# Shaping a nanobody against 6-phosphogluconate dehydrogenase

The target is 6-phosphogluconate dehydrogenase (decarboxylating): MLSLPSHLCTVVNQDGAAVLDVSRNQISTLNSTGGFVWERLQQGQTVEEIIRGLANESNTDLAIVERGVQAFLEQLKSERLLSI

The starting nanobody, numbered sequentially along its chain: QVQLVESGGGSVQAGGSLRLSCAASGQTSSLAVMGWFRQAPGKEREGVAALSLFIPRPYYADSVKGRFTVSLDNAKNTVYLQMNSLKPEDTALYYCAATDRYPRNLFDPSNYDYWGQGTQVTVSA

Here is the predicted structure of the unmutated complex.
């Protein structure tokens, strides 16, 4: 189960997102694909719903999108923007 | 599914600069990392620089830190490698690579799914 830390503040725009981790005083900038996924995680969408939505928006094969979303989730964990 | 085309190679004297470009096309929205590799004659291909894409972070091999800068132009799906203070040992065929995975070792060529044709960089003493 994926969990978003409560101490994050987000600004989303059409080019991506800026995420402030207040507990570490750190800002991360996400590209447009990262911002798409991040916004929908905050809305409570499932990873499966996000994969389908991104594949449709980017006209990209589902298998490729799934690998990319999983890679993004791994990077979010390494950046401490995603918790267990 | 992803095509990578390098450009910008050439010949310069030691101390000179070059900027390499790697234009990506195809299904690029889900790419996680783009990297630069190089191969000199008789040597194995080695990682030079990499850029994570979802959350942009640059990475450099120790031999190029402070001299090379990797950057991204999102509008053109193009990654650049600015190479300053070039040395004869930088002479190699430079390759752009990309992957839709977030690998533990960004400089391991086996972790990359897509490769360009390479562009030659020659640095004379």
């Amino acid at each position: 189960m994926l969990s978003l830390p409560s101490h994050l503040c987000t600004v989303v725009n059409q080019d991506g997102a800026a995420v402030l981790d207040v507990s570490r005083n750190q800002i991360s900038t996400l590209n447009s694909t990262g911002g798409f996924v991040w916004e929908r995680l905050q809305q409570g969408q499932t990873v499966e719903e996000i994969i389908r939505g991104l594949a449709n928006e980017s006209n990209t094969d589902l298998a490729i999108v799934e690998r990319g979303v999983q890679a993004f989730l791994e990077q979010l964990k390494s950046e401490r923007l995603l918790s267990i | 599914q992803v095509q990578l085309v390098e450009s910008g190679g050439g010949s310069v004297q030691a101390g000179g600069s070059l900027r390499l470009s790697c234009a990506a096309s195809g299904q690029t929205s889900s790419l996680a990392v783009m990297g630069w590799f190089r191969q000199a004659p008789g040597k194995e291909r080695e990682g030079v620089a990499a850029l994570s894409l979802f959350i942009p972070r640059p990475y450099y091999a120790d031999s190029v830190k402070g001299r090379f800068t990797v950057s991204l132009d999102n509008a053109k799906n193009t990654v650049y490698l600015q190479m300053n203070s070039l040395k004869p040992e930088d002479t190699a065929l430079y390759y752009c690579a990309a992957t839709d995975r977030y690998p533990r070792n960004l400089f391991d060529p086996s972790n990359y799914d897509y490769w360009g044709q390479g562009t030659q960089v020659t640095v004379s003493a």

However plausible, all structures and binding effects here are computed rather than measured.

## The CDR loops and the target's strand and helices

Problem: Would you keep a nanobody variant with Ser30Leu, Pro56Ile and Arg57Lys, or drop it?

Solution: Keep it; predicted binding improves, and it becomes the reference for comparison. In CDR1, Ser30 packs only against target Ile64, whereas leucine also reaches Thr60 and Val65. In CDR2, Ile56 makes a backbone hydrogen bond with target Thr29, plausibly because it has the amide hydrogen that proline lacks. Lys57 retains the salt bridge to target Glu79 but gives up a hydrogen bond to Ser28. The credit cannot be divided.

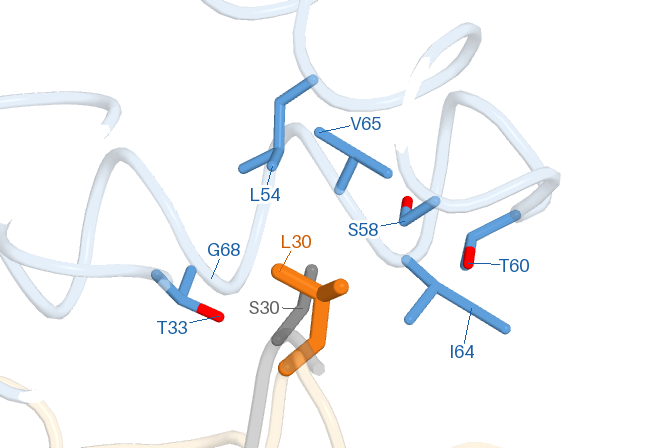
Ser30Leu, with the old side chain gray, the new one orange, and target residues including Thr60, Ile64 and Val65 blue. Here and below, any dashes link polar atoms that lie close in one sampled model; the text follows the consensus of the predictions, so the two can differ.

Problem: Is the effect of Phe54Leu with Ile56Phe on affinity positive, negative or null?

Solution: Strongly negative, the prediction says. The reference's Phe54 rests against target Thr33, Gly68 and Phe72, while the backbones of positions 54 and 56 pair with target Asn31 and Thr29. The variant cannot be placed reliably, so which contact fails is unknown.

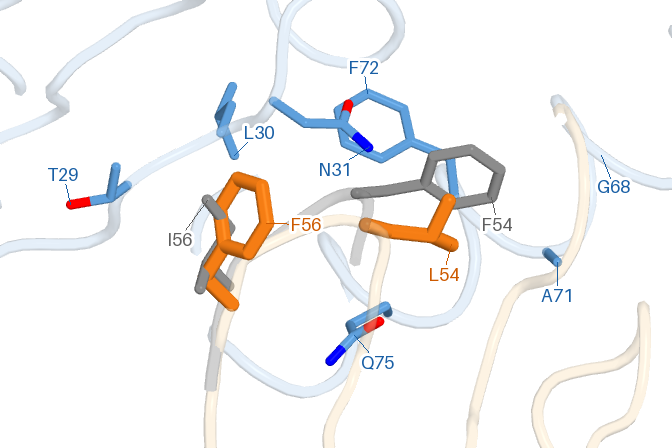
Phe54Leu and Ile56Phe near target Thr29, Asn31 and Phe72.

Problem: Would Met34Val, Ser52Phe and Asp100Arg together count as affinity maturation?

Solution: Yes, predicted affinity rises, and this is the new reference. Phe52 trades serine's hydrogen bond to target Gln75 for packing. In CDR3, Arg100 gives up aspartate's salt bridge to target Arg67 and lies against that residue and Ile64, perhaps using its long hydrocarbon stem despite the like charges. Position 34 has no lasting target contact either way. The binder's Tyr102 also gains a hydrogen bond to target Ser78.

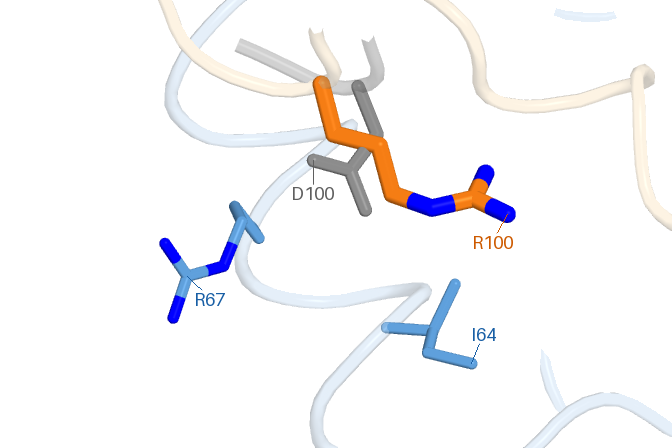
Asp100Arg beside target Ile64 and Arg67.

Problem: Do Ser29Ala, Phe54Ser and Ile55Asn strengthen the binder's hold?

Solution: No, predicted binding is far weaker, and no dependable pose emerges. The reference's Ile55 nestles among target Leu30, Phe72 and Leu76, next to Phe54. Making both binder residues polar probably spoils that hydrophobic fit. Ser29 bonds to target Thr33 through its backbone, which alanine could also do.

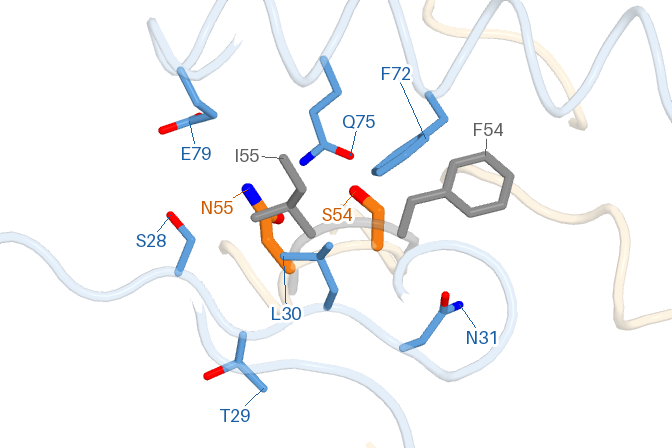
Ile55Asn and Phe54Ser laid onto the earlier design's pose, near target Leu30, Asn31 and Phe72.

## The rim and the center of the interface

Problem: What is the verdict on Tyr59Ser with Leu106Pro?

Solution: Favorable: stronger predicted binding, and both substitutions enter the reference. Tyr59 only grazes target Glu79, and Ser59, Leu106 and Pro106 make no persistent target contact. Elsewhere, the binder's Leu30 gains packing on target Thr33 as Ser29 loses its bond there. The contacts do not clearly explain the gain.

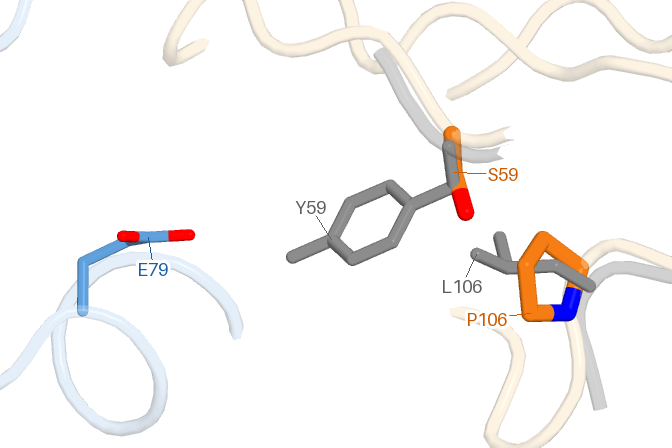
Tyr59Ser and Leu106Pro, shown with target Glu79.

Problem: Are Leu30Trp, Phe54Tyr and Tyr102Lys a help, a hindrance or neither?

Solution: A hindrance to predicted binding. Trp30 extends leucine's contacts to target Val37, Leu54 and Val69, and Tyr54 adds target Gly34. Lys102 still lies along target Ala71, Glu74 and Gln75 but lacks tyrosine's hydrogen bond to Ser78. Touching more of the target need not mean fitting it better.

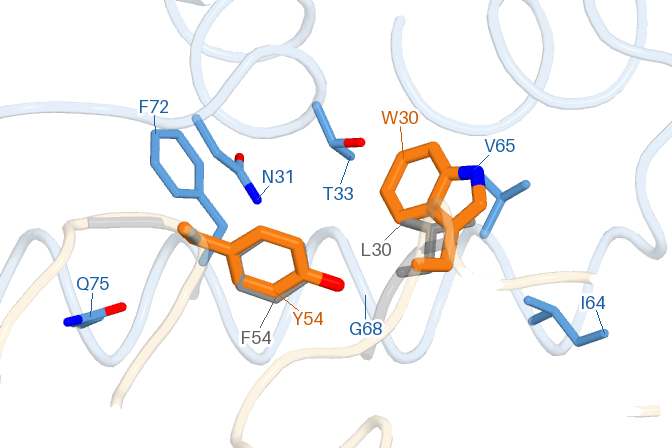
Phe54Tyr and Leu30Trp near target Thr33, Val65, Gly68 and Phe72.

Problem: Would you keep or drop Leu30Ile, Phe54Ser and Arg100Lys?

Solution: Drop them; predicted binding suffers badly, leaving no trustworthy pose. Isoleucine preserves hydrophobicity and lysine preserves charge, but serine removes the ring that covers target Gly68, Ala71 and Phe72. That makes Phe54Ser the likeliest cause, though it is not tested alone.

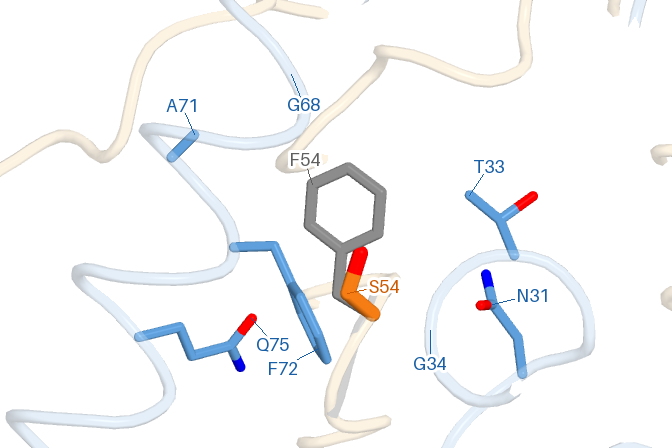
Phe54Ser near target Gly68, Ala71 and Phe72.

Problem: Is the effect of Leu53Ile with Tyr102Arg positive, negative or null?

Solution: Negative, with a large fall in predicted affinity. Ile53 keeps the backbone hydrogen bond to target Asn31, and Arg102 reproduces tyrosine's contacts, including the bond to target Ser78. The contacts leave this loss unexplained.

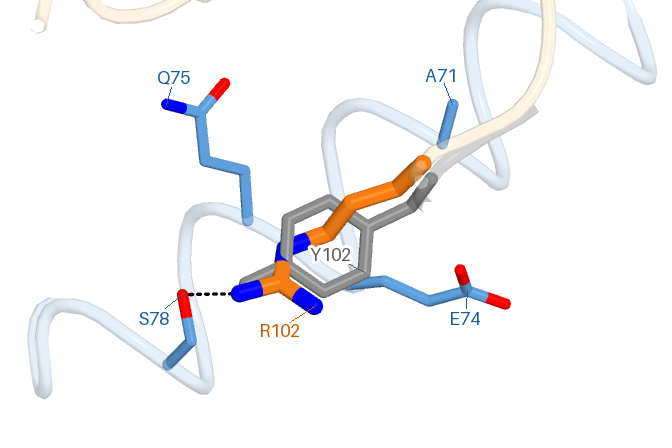
Tyr102Arg beside target Ala71, Glu74, Gln75 and Ser78.

## The hydrophobic patches

Problem: Do Ser29Leu, Leu30Ser and Ile55Val mature affinity?

Solution: No, they erode predicted affinity. Ser30 merely brushes target Ile64, Val65 and Gly68, where leucine packs firmly. Leu29 skims more surface than serine but does not settle into it. Val55, a carbon shorter than isoleucine, no longer packs on target Leu76. Both hydrophobic patches appear less well filled.

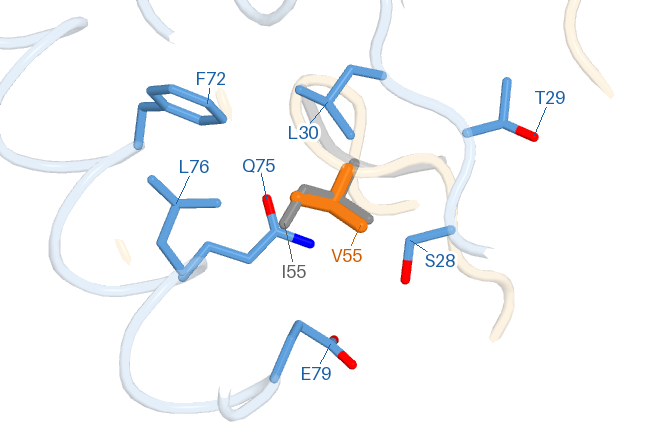
Ile55Val near target Leu30, Phe72 and Leu76.

Problem: Do Ser29Gly, Phe54Thr and Tyr102His tighten the binder's grip?

Solution: No, modelled binding weakens. Thr54 keeps the backbone bond to target Asn31 and packing on Phe72, but loses Thr33, Gly68 and Ala71. His102 lacks the bond to target Ser78, while position 29 stays peripheral. The smaller side chains at 54 and 102 probably leave useful surface uncovered.

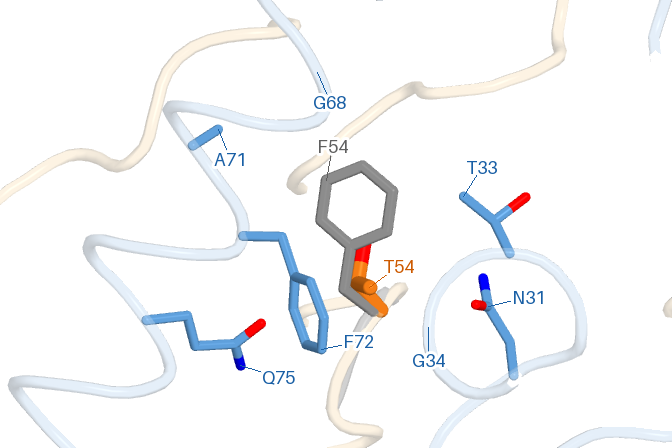
Phe54Thr near target Asn31, Thr33, Gly68 and Phe72.

## Around target Gln75 and Glu79

Problem: What is the verdict on Leu30Gly, Lys57Arg and Tyr102Leu?

Solution: Unfavorable: much weaker predicted binding. With no side chain, Gly30 retains only a faint touch on target Gly68. Arg57 keeps the salt bridge to target Glu79 without lysine's packing, and Leu102 loses target Ala71 and Ser78. These losses may add up.

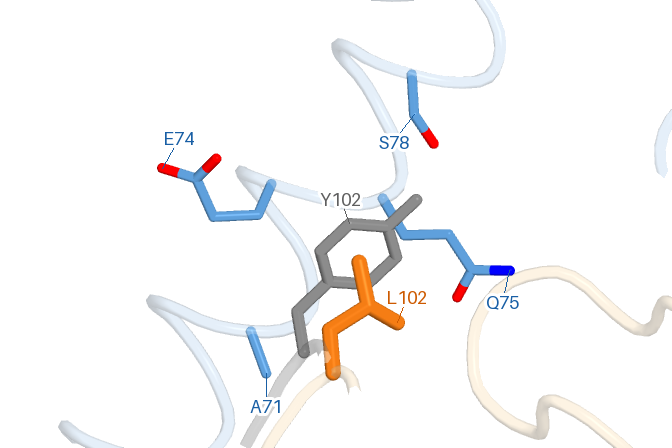
Tyr102Leu beside target Ala71, Glu74, Gln75 and Ser78.

Problem: Do Phe52Glu and Tyr102Leu help, hinder or do neither?

Solution: They hinder predicted binding greatly. Glu52 hydrogen-bonds to target Gln75 instead of packing on it, and Leu102 holds onto Gln75 alone. The binder's Leu30, Phe54 and Lys57 also shed some packing. A new hydrogen bond seems poor compensation for losing both rings.

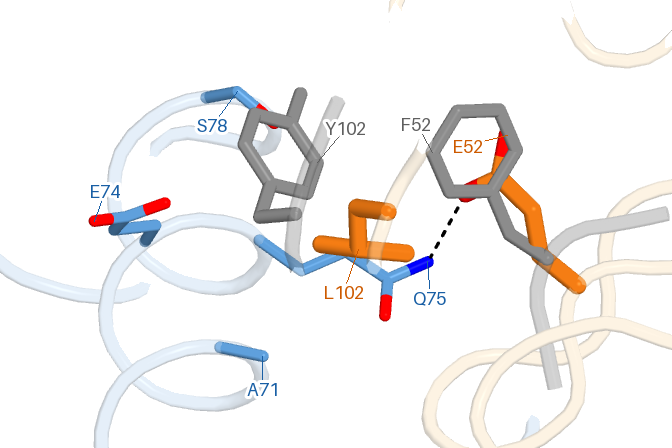
Tyr102Leu and Phe52Glu around target Glu74, Gln75 and Ser78.

Problem: Would you keep or drop Phe52Gly with Phe54Trp?

Solution: Drop the pair; predicted binding falls steeply. Gly52 loses hold of target Gln75. Trp54 reaches target Leu54 and Val69 but leaves Ala71. The binder's Leu30 moves off target Ile64 and Gly68, and Ile55 loses its backbone bond to Gln75, suggesting that the bigger ring, the missing one, or both disturb the seating.

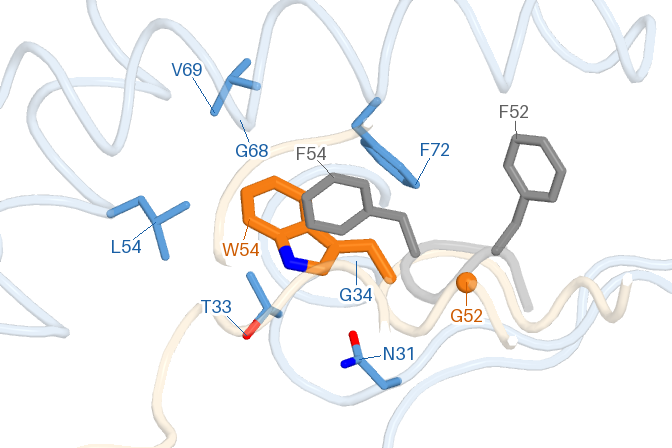
Phe54Trp and Phe52Gly, with target Leu54, Gly68, Val69 and Phe72.

## The groove around target Phe72

Problem: Is the combined effect of Ile55Asn, Arg100Lys and Tyr102Lys positive, negative or null?

Solution: Sharply negative in the prediction, with the binder's position left uncertain. Asparagine is near isoleucine in size, but its amide is likely costly to bury among target Leu30, Phe72 and Leu76. The lysines also replace residues that pack along the target's helix, so the cause may be shared.

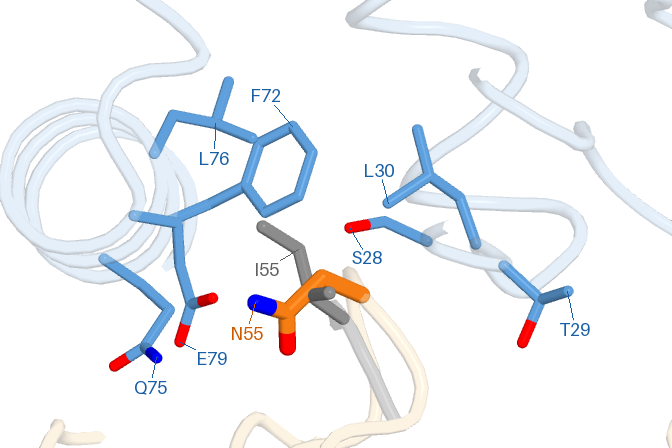
Ile55Asn near target Leu30, Phe72 and Leu76.

Problem: Would Ile55Gly with Arg101His be an affinity-maturing change?

Solution: No, predicted affinity drops heavily, and the model finds no convincing placement. Arg101 has only glancing contact with target Arg67 and Ala71, whereas Ile55 fills the space between the target's strand and helix. Emptying that space is the more probable cause.

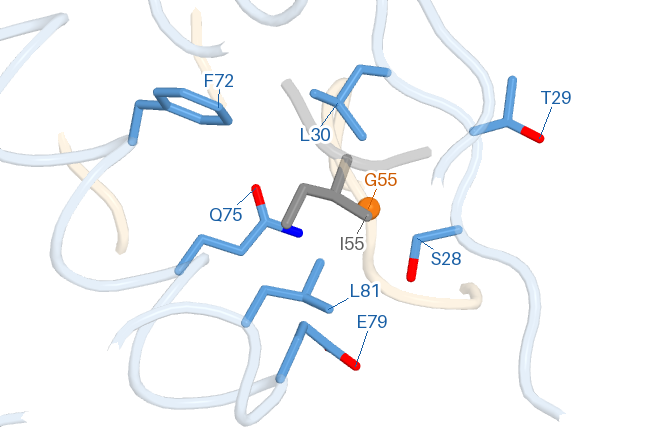
Ile55Gly laid onto the earlier design's pose, near target Leu30, Phe72 and Gln75.

Problem: Do Phe52Gln, Phe54Tyr and Tyr102Arg strengthen binding?

Solution: No, it is predicted to be far weaker. Gln52 packs on target Gln75 and adds a hydrogen bond, and Tyr54 matches phenylalanine's contacts. Arg102 keeps the bond to target Ser78 but loses Ala71 and Glu74, while the binder's Leu30 and Arg100 lose target Thr33 and Arg67, respectively. Thinner packing may outweigh the added polar contacts.

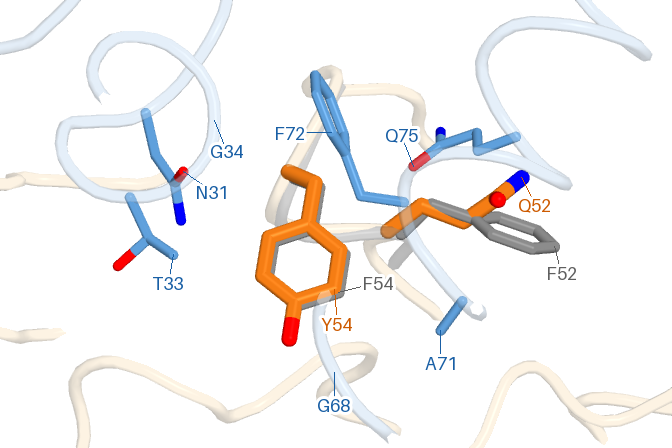
Phe54Tyr and Phe52Gln near target Asn31, Phe72 and Gln75.

Problem: What is the verdict on Leu30Phe with Ile55Pro?

Solution: Very unfavorable for predicted binding, and no credible complex forms in the model. Proline restricts the backbone where Ile55 hydrogen-bonds to target Gln75, and it has less reach. Phe30 might fit poorly against target Val65 and Gly68, but bulk alone is a doubtful explanation, since the Trp30 variant still docks.

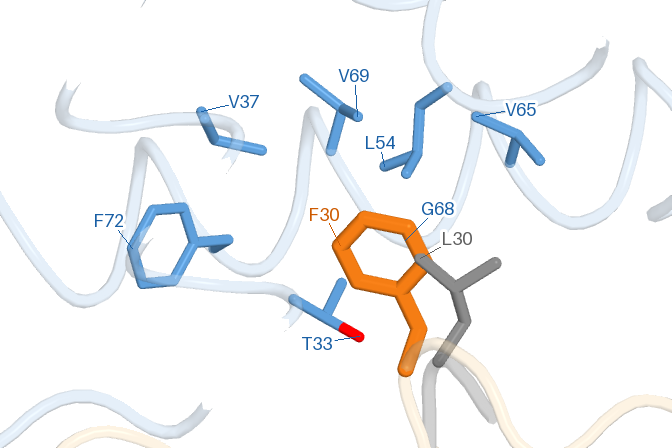
Leu30Phe near target Thr33, Val65 and Gly68.

Problem: Are Ser29Gly, Ala32Gln and Phe54Leu a help, a hindrance or neither?

Solution: A major hindrance, by the prediction. Gly29 loses serine's light touch on target Thr60. Gln32 turns alanine's marginal contact with target Ala71 into packing and hydrogen-bonds to the backbone of Gly68. Leu54 gains target Gly34 but loses those same Gly68 and Ala71 contacts, suggesting that glutamine cannot stand in for the ring.

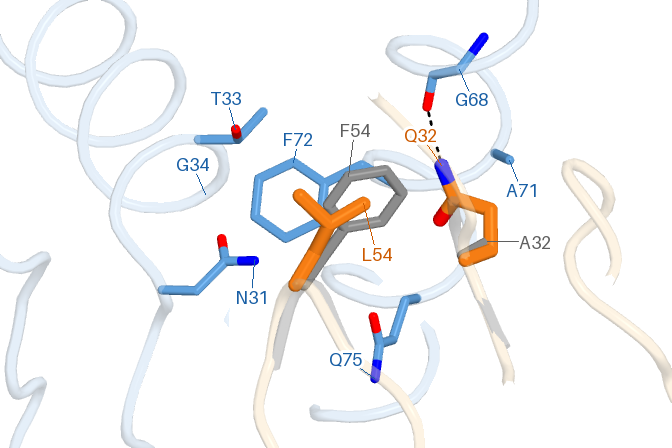
Phe54Leu and Ala32Gln near target Gly68, Ala71 and Phe72.

## What this target wants from a binder

The best design carries Ser30Leu, Met34Val, Ser52Phe, Pro56Ile, Arg57Lys, Tyr59Ser, Asp100Arg and Leu106Pro, and is predicted to bind far better than the start.

Its sequence: QVQLVESGGGSVQAGGSLRLSCAASGQTSLLAVVGWFRQAPGKEREGVAALFLFIIKPSYADSVKGRFTVSLDNAKNTVYLQMNSLKPEDTALYYCAATRRYPRNPFDPSNYDYWGQGTQVTVSA

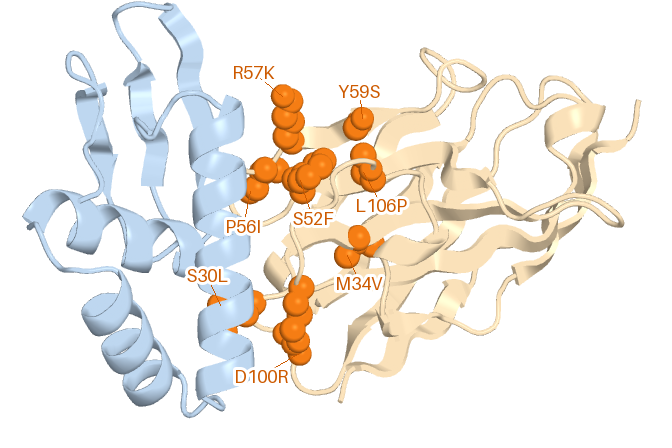
The final complex, with the target pale blue, the binder pale orange and side chains that differ from the start as orange spheres.

The predictions favor a hydrophobic center in CDR2: Phe54 over target Thr33, Gly68, Ala71 and Phe72, and Ile55 against target Leu30, Phe72 and Leu76. Backbone hydrogen bonds from binder positions 53 to 56 tie this loop to target Asn31, Gln75 and Thr29, which argues against proline there.

Around that center, they favor a medium-sized aliphatic Leu30 against target Ile64 and Val65, an aromatic Phe52 on target Gln75, and a positive Lys57 at target Glu79. In CDR3, they favor the long Arg100 along target Ile64 and Arg67, and Tyr102, whose ring lies on the helix while it hydrogen-bonds to target Ser78.

Because substitutions come in groups, each preference is an inference. The predictions nonetheless advise against shrinking binder positions 30, 54 or 55, putting polar side chains at 54 or 55, enlarging 30 or 54, and giving up the rings at 52 and 102, even for an extra hydrogen bond.